Client: Which surface of the target does this antibody cover?

Consultant: It covers a basic, partly hydrophobic helix and the neighboring loops of small ribosomal subunit protein bS18 from Nitrospirota. All structures and outcomes here are computed predictions, untested by experiment.

Client: Here is the target: MVEEQRRRVIDDTTPVDWKNVEWLRKFLTEHGRILPRRLTGNSWQRQREIARAIKRARHMALLPFGGRLNADRNRI

And the starting Fv: VH: QVQLVQSGAEVKKPGASVKVSCKASGYNFEDSVIHWVRQAPGQGLEWMGRIIIFLNFTKYAPRLQDRVTMTRDTSTSTVYMELSSLRSEDTAVYYCARNLETPMDYWGQGTTVTVSS VL: DVVMTQSPLSLPVTLGQPASISCKSSQSLEDDFGDNMLNWFQQRPGQSPRRLIYEASERSSGVPDRFSGSGSGTDFTLKISRVEAEDVGVYYCMQNFVAVQTFGQGTRLEIK

Predicted structure:
């Protein structure tokens, strides 16, 4: 858990892609909230790109808009 | 120019099935979600379900899930909605609508399905 | 299912006057960005629906600025600042916050 939070989501080499749901999930909490930049280590620009991709994935029904990820996965 | 062109009107008897097509052009079809929405005469809009094109993954309205099937053909950029065990209350105009970046930003022209004995 | 309730269901309006349509949802439509997953559609007589507003307040491309959306959580409003003859039709709200999407009953706008 703690090791996972420390550096789990820093990845400045993978292109930001709204279809890559498993990769985008790395930037979400178990409750489906977007991790703050201090926990991801991303630049401001990359963090905004990831947020936009998550928002698009939500509109496309690939990710829930909130709530617990496991519960929402069962309802997708 | 974006287009969603649906197949022509259908007349069916109770107990039969109908399959309506929706052909997309003018945008990246695989990057979209296609919804189906129907409207009985004089009534409001009823969401039937949607298909996420690149995943070939569907979700249906609970009231219809045992009778509706949505499929797609990426080689022709076409989505199909099939409704089985038709009843008179299935008489409606059936629309396809897309999500590309935001919900239902473009709609097909509609397909009238009439179910009568 | 999320229940969407519109009022009024019938709305006669004098040309050039404002119009206001209410939509209420049975649960909050607000996401963790503060955006609301509420959309407005217009259906003119004999035509397919057309999206006017998404995310409660964002106008779709080509929609005149006399249309505006507002609200958050469970209470939403579509306003037309000055009704024109081409605005006759039925207006629907719709939520896309959960996978099973739902529409309001519709509000029929007519010119007196």
């Amino acid at each position: 858990m703690v090791e996972e939070q420390r550096r789990r989501v820093i990845d400045d080499t993978t292109p930001v892609d709204w279809k890559n749901v498993e990769w985008l999930r790395k930037f979400l909490t178990e409750h489906g909230r977007i991790l703050p930049r201090r926990l991801t280590g991303n630049s401001w620009q990359r963090q905004r790109e990831i947020a936009r991709a998550i928002k698009r994935a939500r509109h496309m029904a690939l990710l829930p808009f909130g709530g617990r990820l496991n519960a929402d996965r069962n309802r997708i | 120019q974006v287009q969603l062109v649906q197949s022509g009107a259908e007349v069916k008897k109770p107990g039969a099935s109908v399959k309506v097509s929706c052909k997309a052009s003018g945008y990246n079809f695989e990057d979209s979600v296609i919804h189906w929405v129907r409207q009985a005469p004089g009534q409001g809009l009823e969401w039937m379900g949607r298909i996420i094109i690149f995943l070939n993954f569907t979700k249906y309205a609970p009231r219809l899930q045992d009778r509706v099937t949505m499929t797609r053909d990426t080689s022709t950029s076409t989505v199909y909605m099939e409704l089985s065990s038709l009843r008179s209350e299935d008489t409606a105009v059936y629309y396809c609508a897309r999500n590309l970046e935001t919900p239902m930003d473009y709609w097909g022209q509609g397909t009238t399905v009439t179910v009568s004995s | 299912d999320v229940v969407m309730t519109q009022s009024p269901l019938s709305l006669p309006v004098t040309l050039g006057q404002p119009a206001s349509i209410s939509c209420k949802s049975s649960q909050s439509l607000e996401d963790d960005f503060g955006d609301n997953m509420l959309n407005w559609f217009q259906q003119r007589p004999g035509q397919s629906p057309r999206r006017l507003i998404y995310e409660a307040s964002e106008r779709s491309s080509g929609v005149p600025d006399r249309f505006s959306g507002s609200g958050s959580g469970t209470d939403f409003t579509l306003k037309i600042s000055r009704v024109e003859a081409e605005d006759v039709g039925v207006y629907y709200c719709m939520q896309n916050f959960v996978a099973v999407q739902t529409f309001g009953q519709g509000t029929r706008l007519e010119i007196k």

How do they fit together?

Consultant: I use HC and LC for the binder's heavy and light chains, each numbered sequentially. HC covers target Trp18, Met60 and Leu62. LC sets acidic side chains against target Lys55 and Arg58, and hydrophobic ones against target Phe65.

Client: What does the first trial, LC E55K, do?

Consultant: Predicted binding is weaker. In CDR-L2, Glu55 forms a salt bridge with target Lys55 and a hydrogen bond to target His59. The mutant has no reliably placed complex, but reversing the charge probably turns attraction into repulsion.

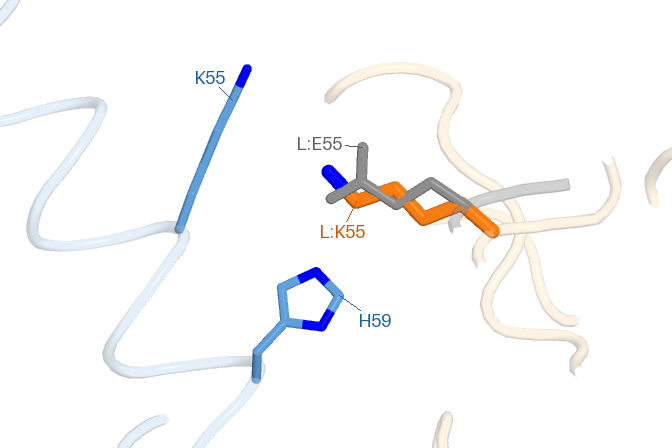
LC E55K is shown with target Lys55 and His59, with the old side chain gray, the new one orange and target residues blue. Only one of the repeated predictions is pictured each time, with dashes for its possible hydrogen bonds; only those that persist from model to model count as bonds in the text.

Client: What about HC N99I with LC D32F/E55T?

Consultant: The calculation disfavors it. HC Asn99 hydrogen-bonds to the backbone of target His59, while LC Asp32 bonds to the backbone of target Ile34 and pairs with target Arg58. Their nonpolar replacements cannot do this, and LC Glu55 loses its charge too. No dependable pose emerges, and the blame cannot be divided.

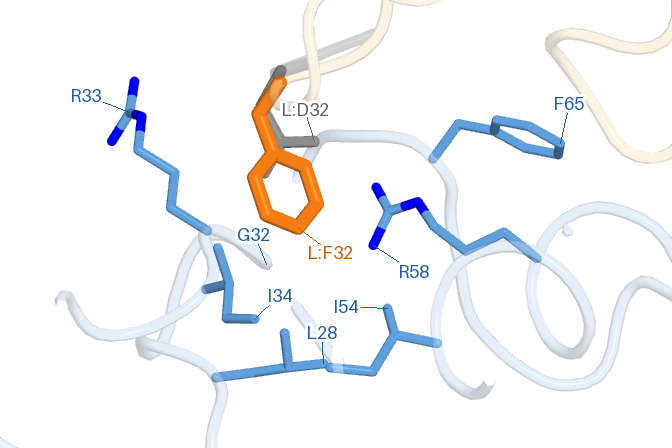
LC D32F is shown among target Leu28, Gly32, Arg33, Ile34, Ile54, Arg58 and Phe65.

Client: And LC D35I?

Consultant: It is predicted to bind worse. Asp35 in CDR-L1 also forms a salt bridge with target Lys55. Where isoleucine would sit is uncertain, but the lost charge pairing is a plausible cause.

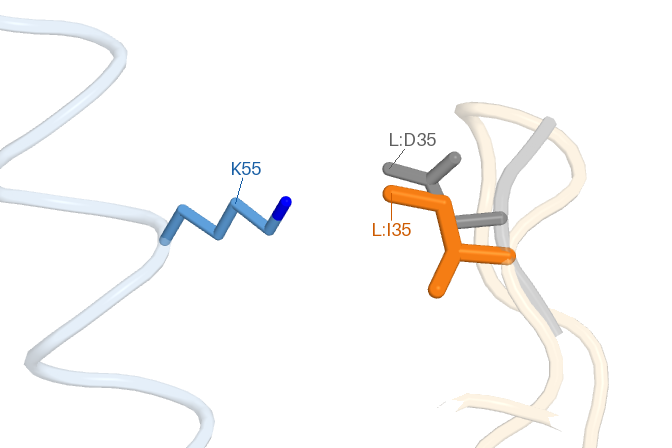
LC D35I is shown beside target Lys55.

Client: How does HC L100V fare?

Consultant: Predicted binding is essentially unchanged, so leucine stays. Either residue at this CDR-H3 position hydrogen-bonds to target Arg56 through its own backbone, which may explain the tolerance. HC Pro103 loses its contact with target His59 at no evident cost.

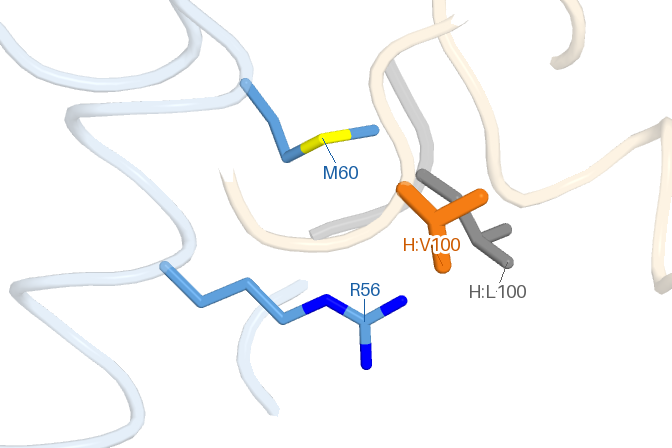
HC L100V is shown with target Arg56 and Met60.

Client: What happens with HC D31W?

Consultant: This variant is predicted to bind more weakly. Asp31 in CDR-H1 rests against target Trp18 and pairs with target Lys19. Tryptophan removes the charge and adds bulk. Either could hurt, though the modelled complex is too uncertain to say which.

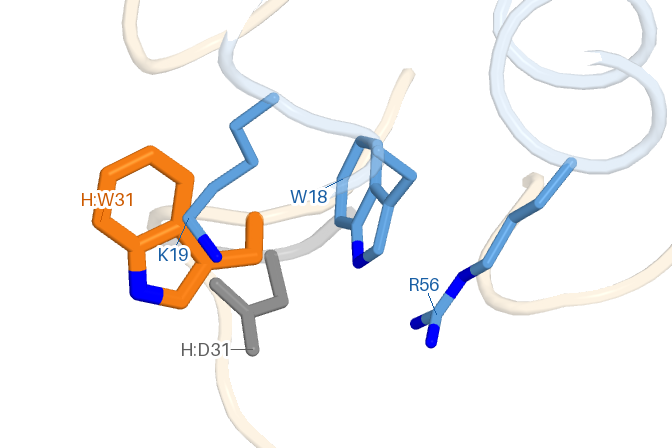
HC D31W is shown near target Trp18, Lys19 and Arg56.

Client: And HC I52M/K59W/N99Y?

Consultant: Predicted binding is weaker, with no trustworthy pose. HC Ile52 normally nestles against target Ala61 and Leu62, HC Lys59 grazes the target's tail, and HC Asn99 meets target His59 and Met60. The aromatics may crowd the interface, but no mutation is isolated.

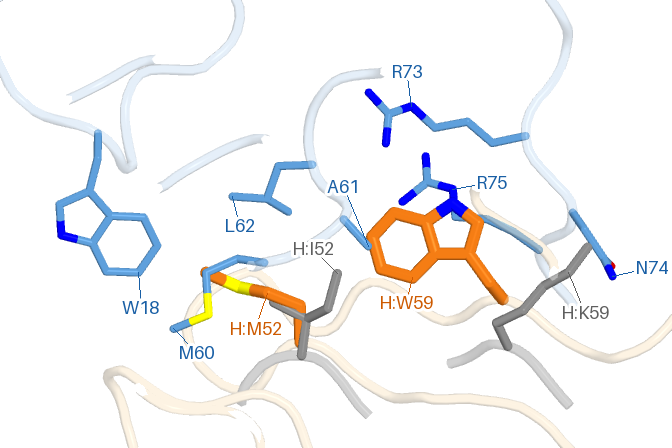
HC I52M/K59W is shown with target Trp18, Met60, Ala61, Leu62 and Arg73 to Arg75.

Client: What of HC N99Q/L100W with LC D32Y?

Consultant: The set is disfavored by the calculation, so the start remains the current lead. The longer glutamine may miss the hydrogen bond to target His59, tryptophan adds bulk near target Arg56, and tyrosine cannot form a salt bridge with target Arg58. Without a credible structure, these are inferences.

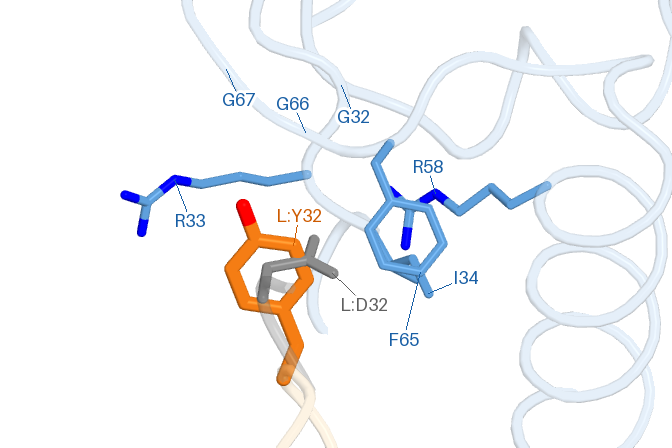
LC D32Y is shown with target Gly32, Arg33, Ile34, Arg58 and Phe65 to Gly67.

Client: How about HC E101F?

Consultant: It is predicted to bind far more tightly and becomes the current lead. Glutamate at this CDR-H3 position lies against target Arg56 without forming a salt bridge. Phenylalanine keeps that contact and also reaches target Trp18 and Met60, probably burying a hydrophobic patch that suits a ring better than a carboxylate. That apparently outweighs the lost contacts of HC Asn99 with target Met60, HC Leu100 with target Arg56, and HC Pro103 with target His59.

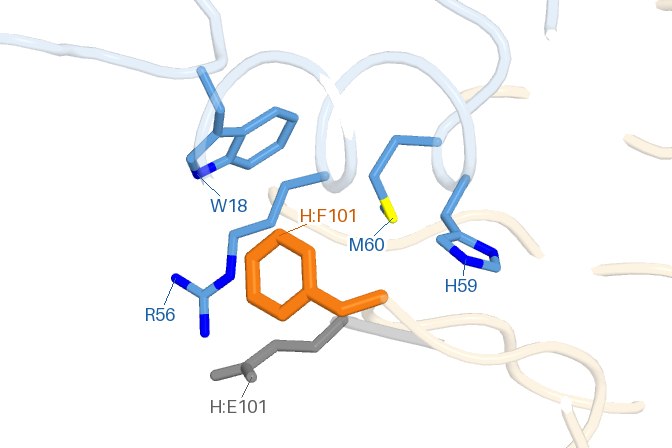
HC E101F is shown with target Trp18, Arg56, His59 and Met60.

Client: What does HC V33L do on that background?

Consultant: Predicted binding is stronger, and the mutation is carried forward. Both side chains touch target Met60 from CDR-H1. The longer leucine may fit more snugly, but the contacts alone do not explain the gain.

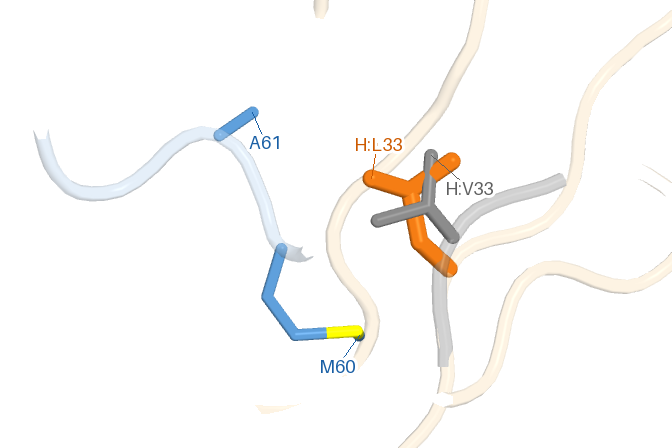
HC V33L is shown beside target Met60 and Ala61.

Client: And HC P103N with LC F33T/M37I?

Consultant: This combination is predicted to bind better and becomes the current lead. LC Phe33 lies against target Ile34 and Lys55, whereas threonine keeps the lysine contact and adds a hydrogen bond to it. LC Ile37 retains methionine's contact with target Phe65 but not target His59. HC Pro103 only brushes that histidine, and asparagine has no stable partner.

Elsewhere, HC Arg50 and LC Asp32 gain hydrogen bonds to the target backbone at Ile76 and Ile34, respectively. The added polar contacts may help, but no single mutation can take the credit.

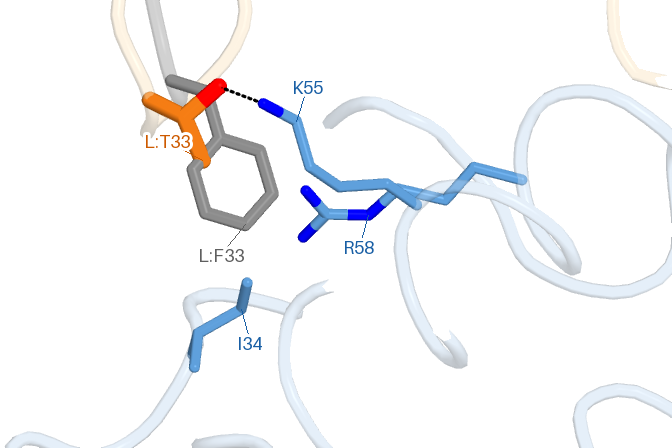
LC F33T is shown with target Ile34, Lys55 and Arg58.

Client: What comes of HC F101Q with LC D32G/E55K?

Consultant: Predicted binding is far weaker. Glutamine only skims target Arg56 and His59, giving up the ring's hydrophobic packing. Glycine loses the aspartate's hold on target Arg33, Ile34 and Arg58. The new lysine touches target His59 without the hydrogen bond, and LC Asp35 loses its salt bridge. Several of these losses probably contribute.

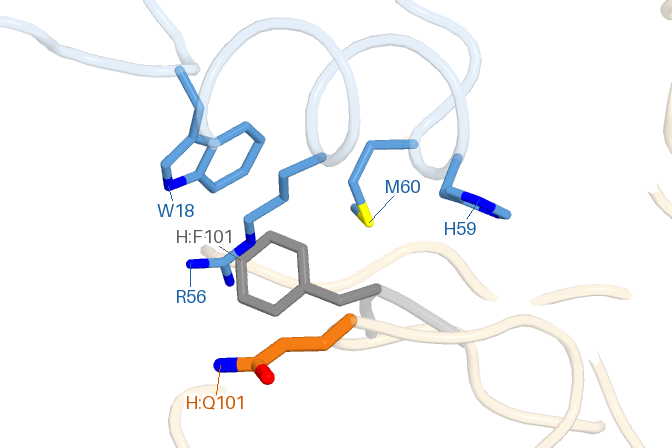
HC F101Q is shown with target Trp18, Arg56, His59 and Met60.

Client: How does LC D31L compare with the current lead?

Consultant: It is predicted to bind much worse. Both residues touch target Phe65 from CDR-L1, so that contact does not explain it. However, HC Phe101 loses target Trp18 and Met60, and HC Arg50 loses target Ile76, while HC Leu100 and LC Glu55 regain polar contacts. The aspartate may help seat the whole antibody on this basic surface.

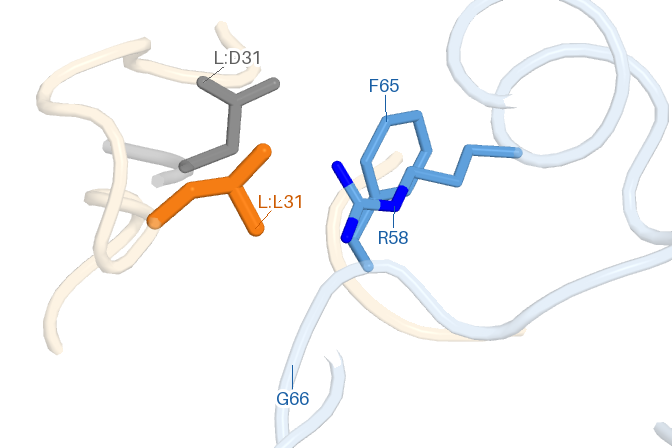
LC D31L is shown near target Arg58, Phe65 and Gly66.

Client: And LC D35Y?

Consultant: The calculation disfavors it. Tyrosine leans on target Lys55 in place of the salt bridge, and LC Thr33 loses its packing there. LC Asp31 and Glu55 gain salt bridges with target Arg58 and Lys55, respectively, apparently without compensating. Together with the isoleucine trial, this suggests that the position needs its charge.

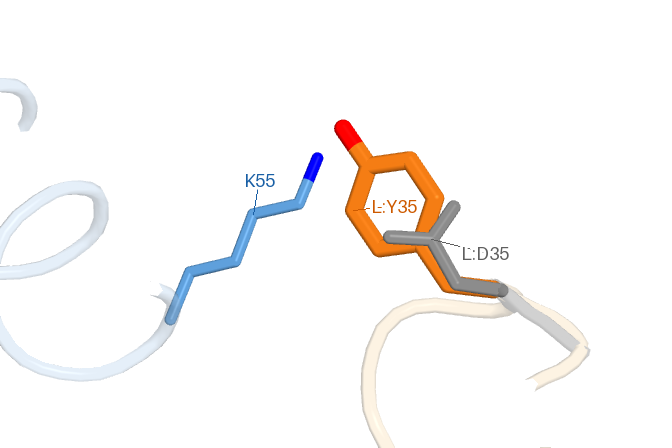
LC D35Y is shown beside target Lys55.

Client: What about HC F54Y?

Consultant: It is predicted to bind about equally well, and phenylalanine stays. Phe54 in CDR-H2 contacts target Trp18, Lys19 and Leu62, while tyrosine keeps only Lys19. The contacts do not show why this costs so little.

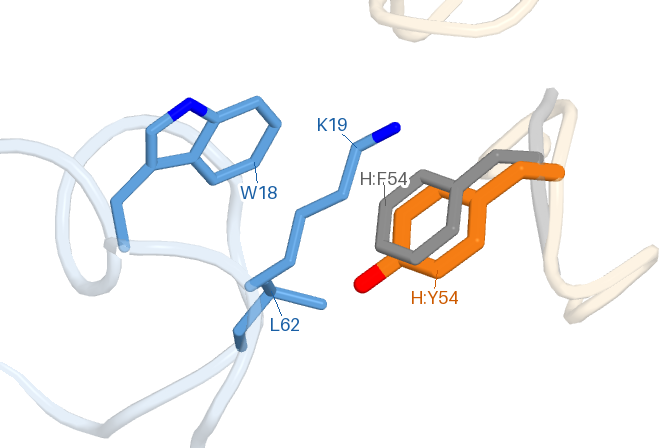
HC F54Y is shown with target Trp18, Lys19 and Leu62.

Client: And HC S32N/F54N with LC F97L?

Consultant: That variant is predicted to bind far more weakly. HC position 32 still grazes target Met60, and LC position 97 still meets target Phe65, but HC Asn54 keeps none of the ring's contacts. New packing elsewhere, including HC Leu55 on target Leu62, does not rescue it. Losing the HC ring is a plausible cause, though the other mutations may contribute.

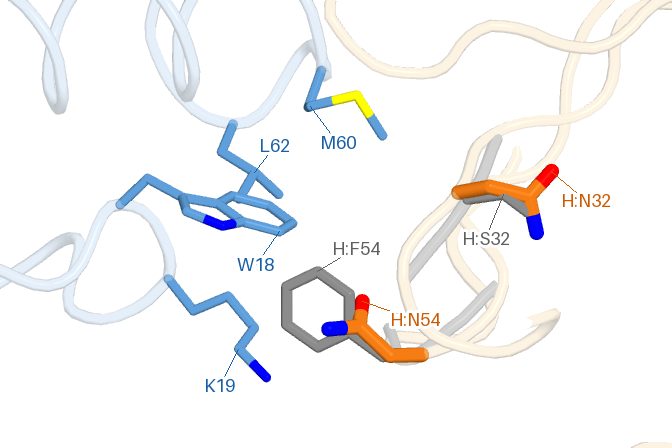
HC S32N/F54N is shown with target Trp18, Lys19, Met60 and Leu62.

Client: Which variant ranks highest overall?

Consultant: The one carrying HC V33L/E101F/P103N and LC F33T/M37I, with a confidently modelled interface and far stronger predicted binding than the start. Its sequence is: VH: QVQLVQSGAEVKKPGASVKVSCKASGYNFEDSLIHWVRQAPGQGLEWMGRIIIFLNFTKYAPRLQDRVTMTRDTSTSTVYMELSSLRSEDTAVYYCARNLFTNMDYWGQGTTVTVSS VL: DVVMTQSPLSLPVTLGQPASISCKSSQSLEDDTGDNILNWFQQRPGQSPRRLIYEASERSSGVPDRFSGSGSGTDFTLKISRVEAEDVGVYYCMQNFVAVQTFGQGTRLEIK

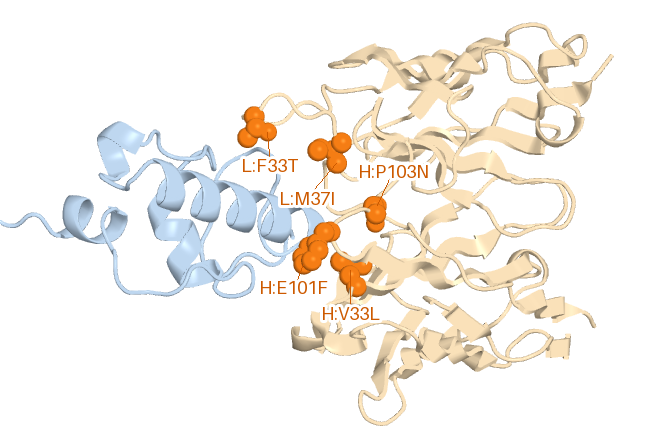
The whole final complex is shown with the target pale blue, the binder pale orange and side chains that differ from the start as orange spheres.

Client: So what does this target want from a binder?

Consultant: The predictions favor hydrophobic HC side chains over target Trp18, Met60 and Leu62: phenylalanine at 101, leucine at 33 and probably an aromatic at 54. HC position 100 accepts leucine or valine. On LC, they favor acidic residues near target Lys55 and Arg58, namely Asp31, Asp35 and Glu55. Support for LC Asp32, Thr33 and Ile37, and for HC Asn99 and Asn103, comes only from combined mutations.

They argue against reversing the charge at LC 55, replacing interface aspartates on either chain with bulky hydrophobic residues and, less cleanly, exchanging the HC rings for polar amides.